Reading a minibinder interface on hypoxanthine phosphoribosyltransferase

The binder covered a surface of clostridial hypoxanthine phosphoribosyltransferase made of an exposed helix, a neighboring loop and strand, and a second loop bearing a leucine. Greasy side chains lay there among arginines, threonines and open backbone groups. Nothing was measured experimentally; all structures and binding effects were computational predictions.

The target sequence: MNPAKTPRVLFSAETLQERINQIGRQISRDYAGLELIMVSVLKGSLYFMADLTRAIDLPVQLDFMTIGTFAHTTSRTGIVRITKDLDLDITNRHVLVIEDIIRTGLTTGYLVQNLETRKPASVKVCSLFVNPEQQLINVPIAYTGFVVSYNRLVGYGMDVNEQGRNLPYIVEIDKTENWSWPAGIQNS

The starting binder, 68 residues in three helices: FVSLIEIMEFMDNFDIDEDDMKKVLKILEELYKELEKDHEDDGDDDDDDKFNIRFIEIMIKALEKRLQ

Predicted complex (target, then binder):
């Protein structure tokens, strides 16, 4: 049932951008004089990646990967494979992995370990949200936006059933609620 | 039918309890055995297969530690 009320806003667009600017300045200091390649797996990090790159005051390159099951072999269904790989060569390059949220660390850990096989100069992780209570594997995170314990976040790239990604702020929804676009949401 | 990516997405996107973790652990153990047998016979694309097998081992160890 879609209630008449708007979902509770956890992070306003302004709060998100302020934190992103802080992280961007920190990255700018830490990578001063270096070239940086920022890598993400779509789609959840789309908006975070875009806003963060524009908050970094040094040259950056962007790249994306997709991960899924791809049946190149007849006997190997279910194996995680990179279905769209990086366009850039990351050998001897400084790489920053960009995530929307890290819970168990499984997907991020897979990505980082895969990228490390390509002999980059460095691989570090930046995540807008981290839920350490759900951590299963240890993934060192160099930059954390916010530490959270919420179950269902929607907005700013994060979705429910491919909906809500373009909401400019983040709401929490009850996992039993149906998602609906908040009435009257507009940029003023 | 449950693939590794579906397991990883399930684990990453939901707040799972111990019963779910035990079920996932059993599924991963069976997947590990199947992939280990297939790997012994086929050398083509070995790097991807070795990487996935090692990552399944990591997931199994993490779940075993969490359940203890």
């Amino acid at each position: 049932m879609n209630p008449a009320k708007t979902p509770r806003v956890l992070f306003s667009a302004e709060t998100l951008q302020e934190r992103i600017n802080q992280i961007g300045r920190q990255i700018s200091r830490d990578y001063a004089g270096l070239e940086l390649i920022m890598v993400s797996v779509l789609k959840g990090s789309l908006y975070f990646m875009a806003d963060l790159t524009r908050a970094i005051d040094l040259p950056v390159q962007l790249d994306f990967m997709t991960i899924g099951t791809f049946a190149h072999t007849t006997s190997r269904t279910g194996i995680v494979r990179i279905t769209k790989d990086l366009d850039l060569d990351i050998t001897n390059r400084h790489v920053l992995v960009i995530e929307d949220i890290i819970r168990t660390g499984l997907t991020t850990g897979y990505l980082v370990q895969n990228l490390e096989t390509r002999k980059p100069a460095s691989v570090k992780v930046c995540s807008l949200f981290v839920n350490p209570e759900q951590q299963l594997i240890n993934v060192p995170i160099a930059y954390t936006g916010f530490v959270v314990s919420y179950n269902r976040l929607v907005g700013y790239g994060m979705d429910v059933n491919e909906q809500g990604r373009n909401l400019p702020y983040i709401v929490e929804i009850d996992k039993t609620e149906n998602w609906s676009w908040p009435a009257g949401i507009q940029n003023s | 039918f449950v693939s590794l990516i579906e397991i990883m997405e399930f684990m990453d996107n939901f707040d799972i309890d111990e019963d779910d973790m035990k079920k996932v652990l059993k599924i991963l153990e069976e997947l590990y055995k199947e992939l280990e047998k297939d790997h012994e016979d086929d050398g083509d694309d070995d790097d991807d297969d070795k990487f996935n097998i090692r990552f399944i081992e990591i997931m199994i160890k993490a779940l075993e530690k969490r359940l203890q």

Each mutant was built from, and compared with, the best design so far, called the reference. Swaps came in pairs, so their individual effects were usually inseparable.

The first mutant changed D to A at position 12 and D to K at position 42. Binder D12 had hydrogen-bonded to target R103, T104 and T107, while D42 had no stable partner. As a result of these swaps, predicted affinity decreased. The complex could not be modelled reliably, but alanine's lack of a hydrogen-bonding side chain was a plausible cause.

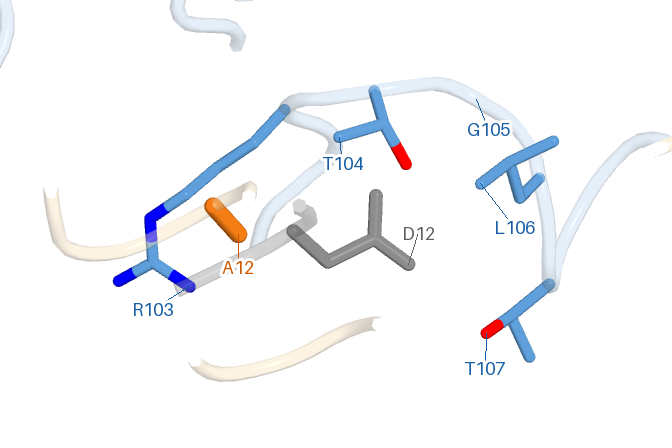
D to A at position 12 near target R103, T104 and T107, with the old side chain gray, the new orange and target residues blue. Throughout, dashed lines are the polar contacts of just the one model drawn; the text counts only contacts that most of the models share.

Next came F to M at position 51, which lay against target Y110, Q113 and N114, and R to H at position 66, which touched target L136 and bonded to the Q135 backbone. The complex was predicted to form about as readily. Methionine kept the same neighbors and histidine kept L136, suggesting that neither the phenyl ring nor that hydrogen bond was essential.

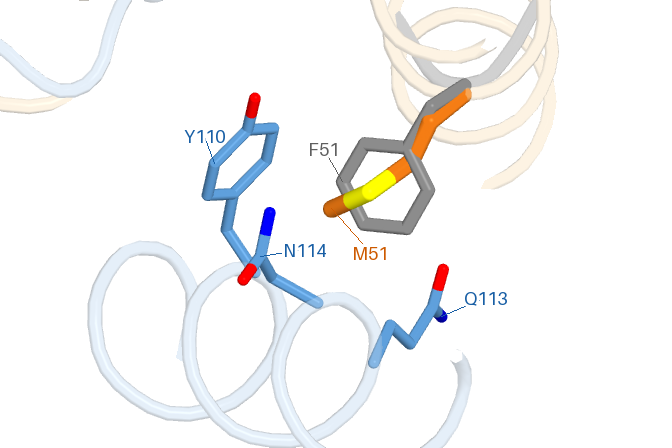
F to M at position 51 beside target Y110, Q113 and N114.

Another mutant combined D to F at position 49, removing a salt bridge to target R76, with F to Y at position 55, which rested on the target helix from L106 to Q113. Owing to these swaps, the modelled complex strengthened, and this became the reference. Binder F49 settled on target I79, and Y55 added hydrogen bonds to the backbone of L106 and Y110. Tyrosine probably suited this spot by offering a hydroxyl while preserving ring packing.

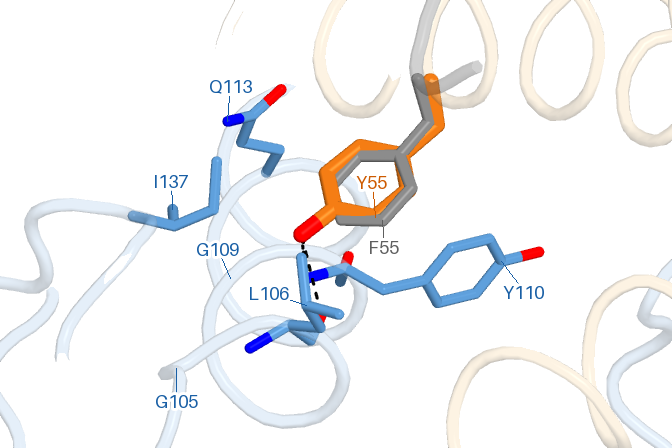
F to Y at position 55 beside target L106, G109, Y110 and Q113.

F to L at position 51, facing target Y110, was paired with M to E at position 59, facing target L106. This mutant was predicted to be strongly affinity-lowering. No trustworthy arrangement emerged, though a charge against leucine would be expected to cost something.

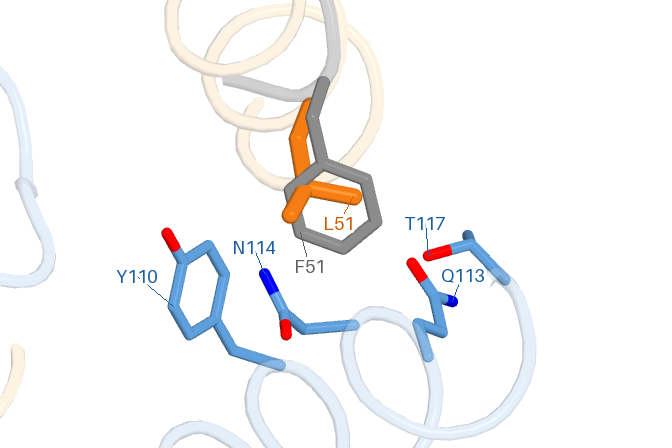
F to L at position 51 near target Y110, Q113 and N114.

M to E at position 59 returned with S to T at position 3, which had touched target G78. For the binder in complex with the target, this was a predicted affinity-reducing change. Binder E59 still met L106, but T3 lost its hold and L4 lost its backbone bond to target G78. Both glutamate mutants were consistent with L106 preferring an oily neighbor.

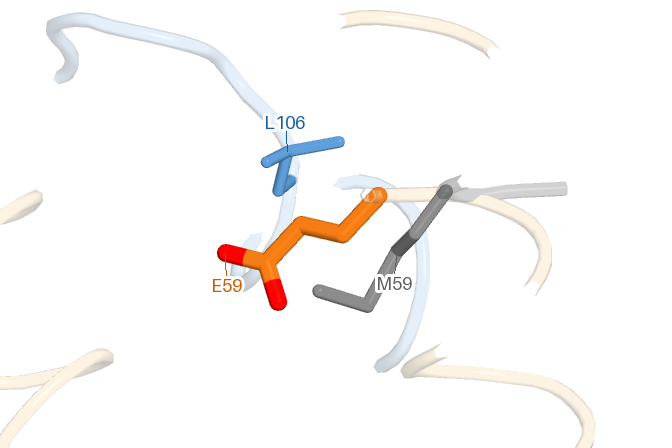
M to E at position 59 against target L106.

The next swaps were M to R at position 11 and A to S at position 62, which had touched target L106 and L136, respectively. With these, predicted binding weakened sharply. The binder's placement was uncertain; adding polar groups beside both leucines may have been responsible.

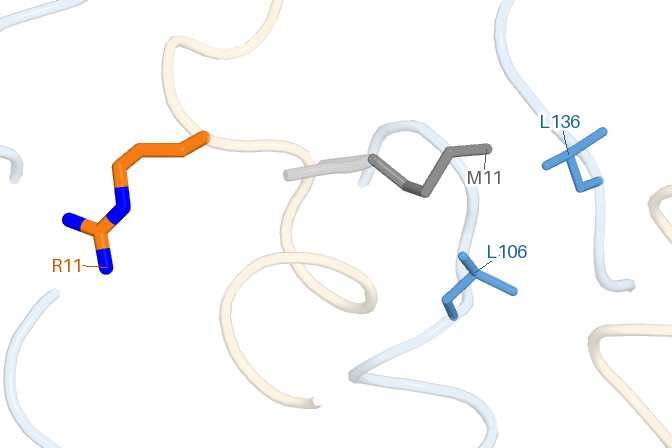
M to R at position 11 near target L106 and L136, with the mutant laid onto the reference pose.

N to I at position 52 came with R to N at position 66, the partner of target Q135 and L136. Binder N52 had hydrogen-bonded to target Y110 and the V80 backbone. Predicted affinity fell as a result. Isoleucine only grazed those residues, and N66 kept just L136. The asparagine amide had linked the target's strand and helix, which a hydrocarbon probably could not replace.

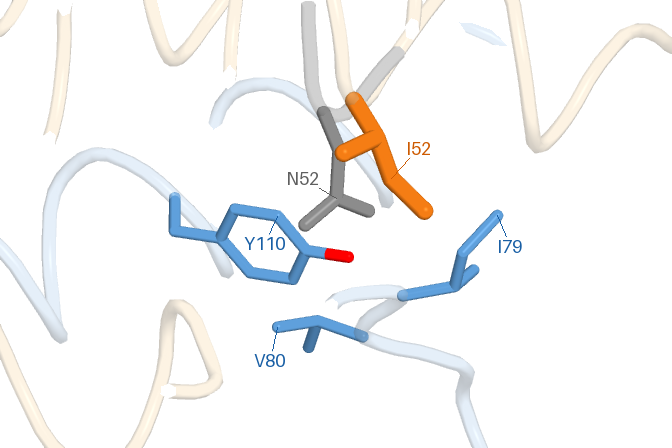
N to I at position 52 among target I79, V80 and Y110.

A further mutant had L to F at position 31, which brushed target G78, and F to T at position 49, which covered target I79. Its complex was expected to form about as readily. Binder F31 reached target T77 while T49 nearly let go of I79. Either the effects offset each other or the ring at 49 mattered little.

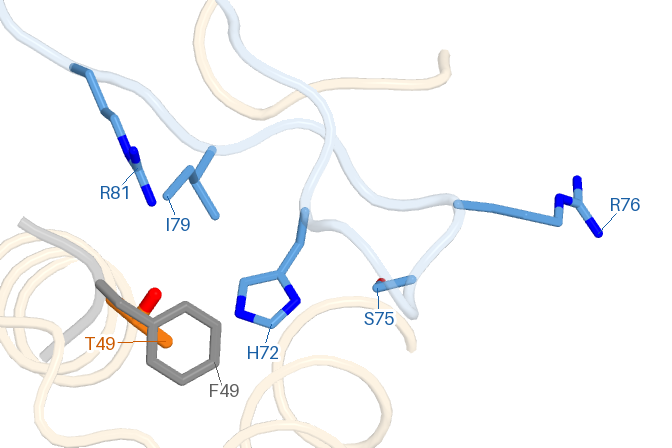
F to T at position 49 near target R76, I79 and R81.

F to R at position 51 and Y to I at position 55 replaced both rings lying along target Y110 and Q113. Owing to this pair, the computed complex weakened. Each new side chain touched only Y110, and the hydrogen bonds from position 55 vanished. Poorer coverage of the helix was the likely reason.

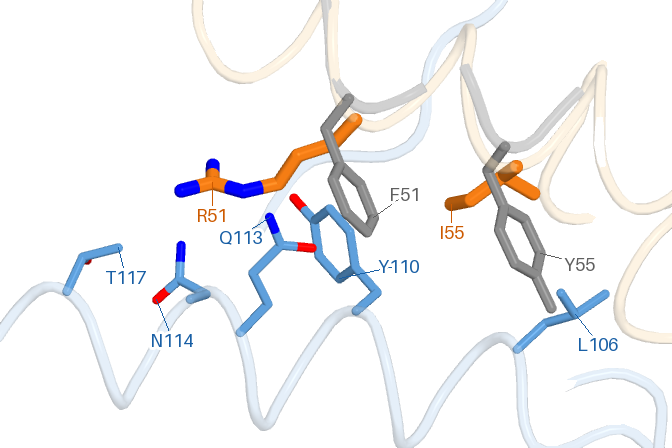
F to R at position 51 and Y to I at position 55 near target L106, Y110 and Q113, with the old binder laid onto the new pose.

D to R at position 12 and N to I at position 52 altered the hydrogen-bond partners of target T104 and T107, and of V80 and Y110. The mutant was predicted to lower affinity. Binder R12 found a salt bridge with target D100 but abandoned the threonines, and I52 again made little contact. The new charge pair apparently did not repay those losses.

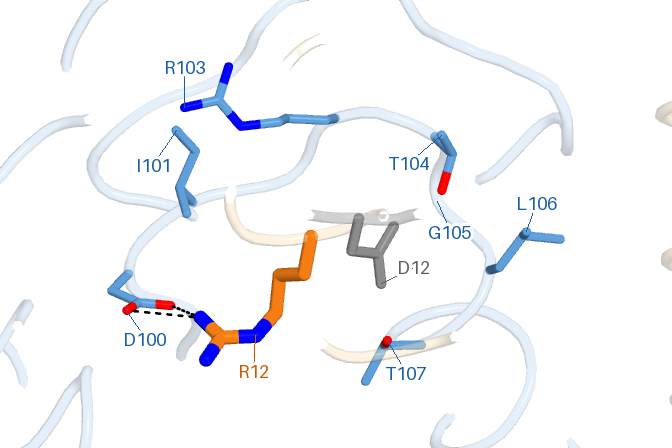
D to R at position 12 near target D100, R103, T104 and T107.

I to M at position 5, against target I67 and V80, accompanied Y to S at position 55, bonded to the target helix. For the complex, this meant a large predicted reduction in affinity. The binder shifted, M5 retained only I67, and S55 scarcely reached L106. Serine had a hydroxyl but presumably lacked tyrosine's reach and packing surface.

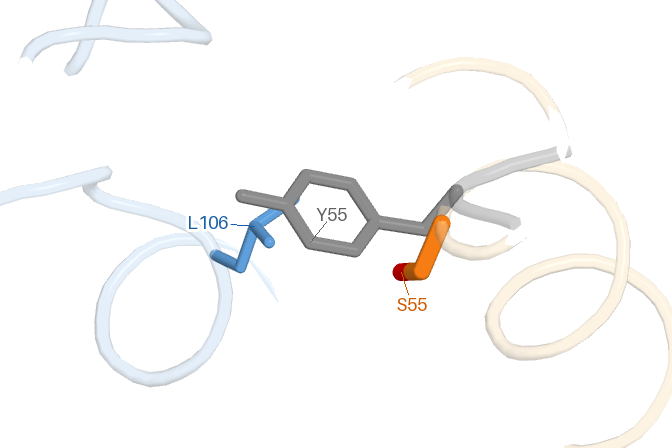
Y to S at position 55 near target L106, with the old binder laid onto the new pose.

M to I at position 8, on target L106 and T107, was tried with R to L at position 66, on target Q135 and L136. With these swaps, modelled binding weakened. Packing persisted at both sites, but the Q135 bond disappeared, as did the bond from binder N52 to target Y110. Histidine at 66 had also lacked the Q135 bond, so that loss alone was a poor explanation.

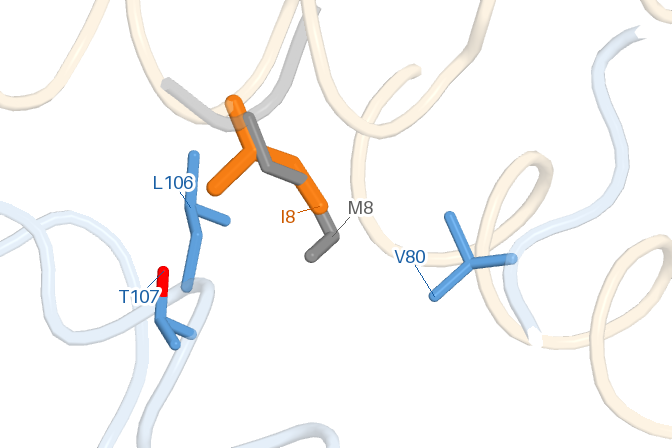
M to I at position 8 near target V80, L106 and T107.

Then came L to P at position 4, whose backbone bonded to target G78, and R to Y at position 66, beside target Q135 and L136. As a result, predicted affinity dropped steeply. Both residues kept their packing but lost their hydrogen bonds, and the binder moved. Proline has no backbone NH to donate, which may have unsettled the pairing with the target loop.

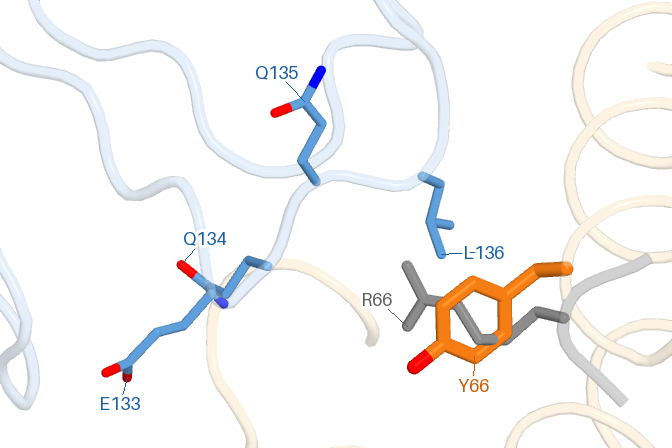
R to Y at position 66 near target E133, Q135 and L136.

F to N at position 14, which had no regular target contact, joined D to E at position 48, salt-bridged to target R81. The complex was predicted to form more readily, making this the reference. Binder N14 skimmed target Q134, while E48 kept the bridge, packed along R81 and bonded to the I82 backbone. Glutamate's extra methylene probably supplied the reach.

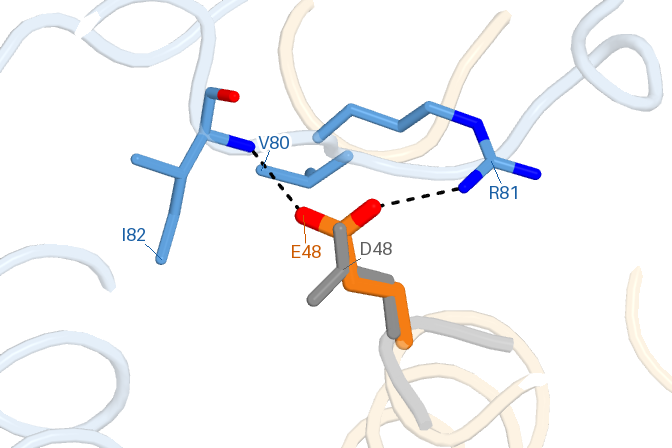
D to E at position 48 beside target V80, R81 and I82.

The following mutant carried L to Y at position 31, near target G78, and Y to R at position 55, on the target helix. Owing to these swaps, the predicted complex weakened greatly. Binder Y31 bonded to the backbone of target G78 and I79, and R55 to L106 and Q113, although E48 lost I82. The contacts did not readily explain so large a drop; arginine may have been a poor substitute for the ring.

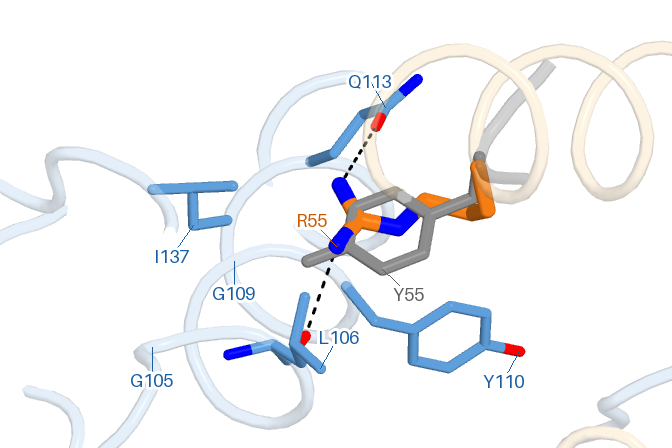
Y to R at position 55 near target L106, G109, Y110 and Q113.

I to L at position 5, touching target T69 and V80, was combined with M to A at position 11, touching target L106. This mutant was predicted to enhance affinity and became the reference. Binder L5 lay across target I67, G68 and T69, A11 met T104, and D15 gained a salt bridge to R103 and a hydrogen bond to N131. Small alanine may have let the first helix sit closer.

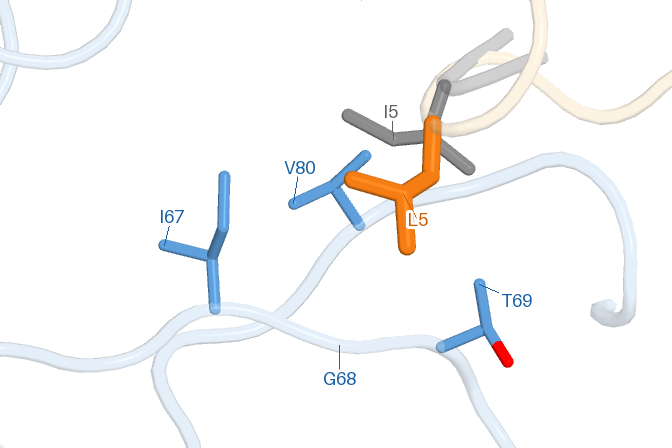
I to L at position 5 near target I67, G68, T69 and V80.

M to K at position 21, on target L136, came with I to M at position 27, on target I185. The pair was roughly affinity-neutral in the prediction, so the reference stayed. Binder K21 still touched L136, perhaps through its hydrocarbon stem, while M27 left I185, apparently a dispensable contact.

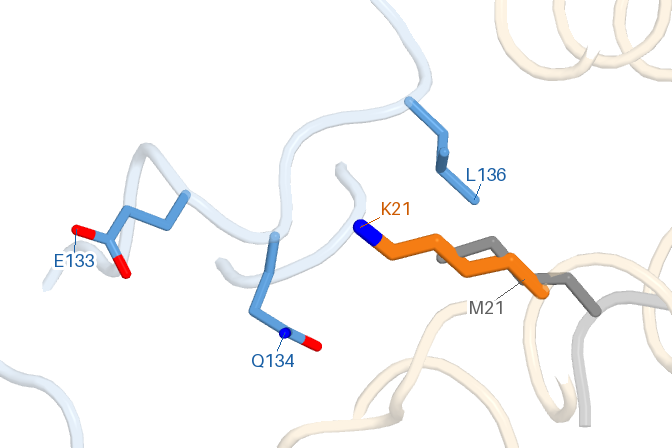
M to K at position 21 near target E133, Q134 and L136.

The best design, predicted to bind far better than the start and with a confidently modelled interface, carried L5, A11, N14, E48, F49 and Y55.

Its sequence: FVSLLEIMEFADNNDIDEDDMKKVLKILEELYKELEKDHEDDGDDDDEFKFNIRYIEIMIKALEKRLQ

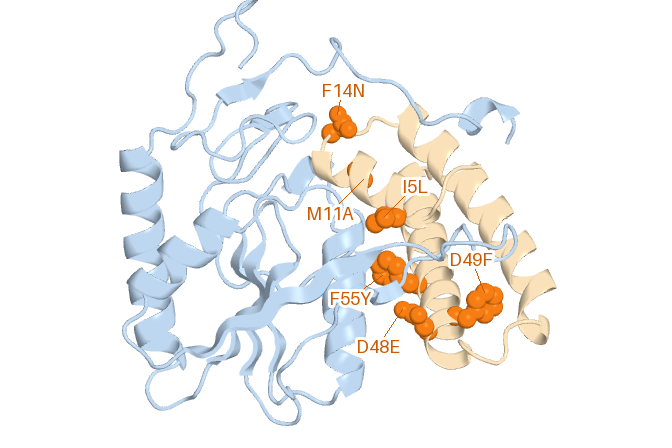
The final complex, with the target pale blue, the binder pale orange and side chains that differ from the start as orange spheres.

Allowing for the paired swaps, the predictions favored tyrosine at binder position 55 against the target's L106 to Q113 helix, flanked by phenylalanine or methionine at 51 and methionine at 59. They favored hydrogen-bonding side chains elsewhere: D12 toward target T107, N52 toward V80 and Y110, and E48 toward R81 and I82. At the binder's start, they favored leucine at 4 with its backbone paired to target G78, leucine at 5, methionine at 8 and alanine at 11. Binder positions 21, 27 and 49 looked more forgiving, and 66 appeared to accept histidine. The predictions argued against charges at 11 or 59 near target L106, proline at 4, isoleucine at 52, alanine or arginine at 12, and giving up the ring at 55.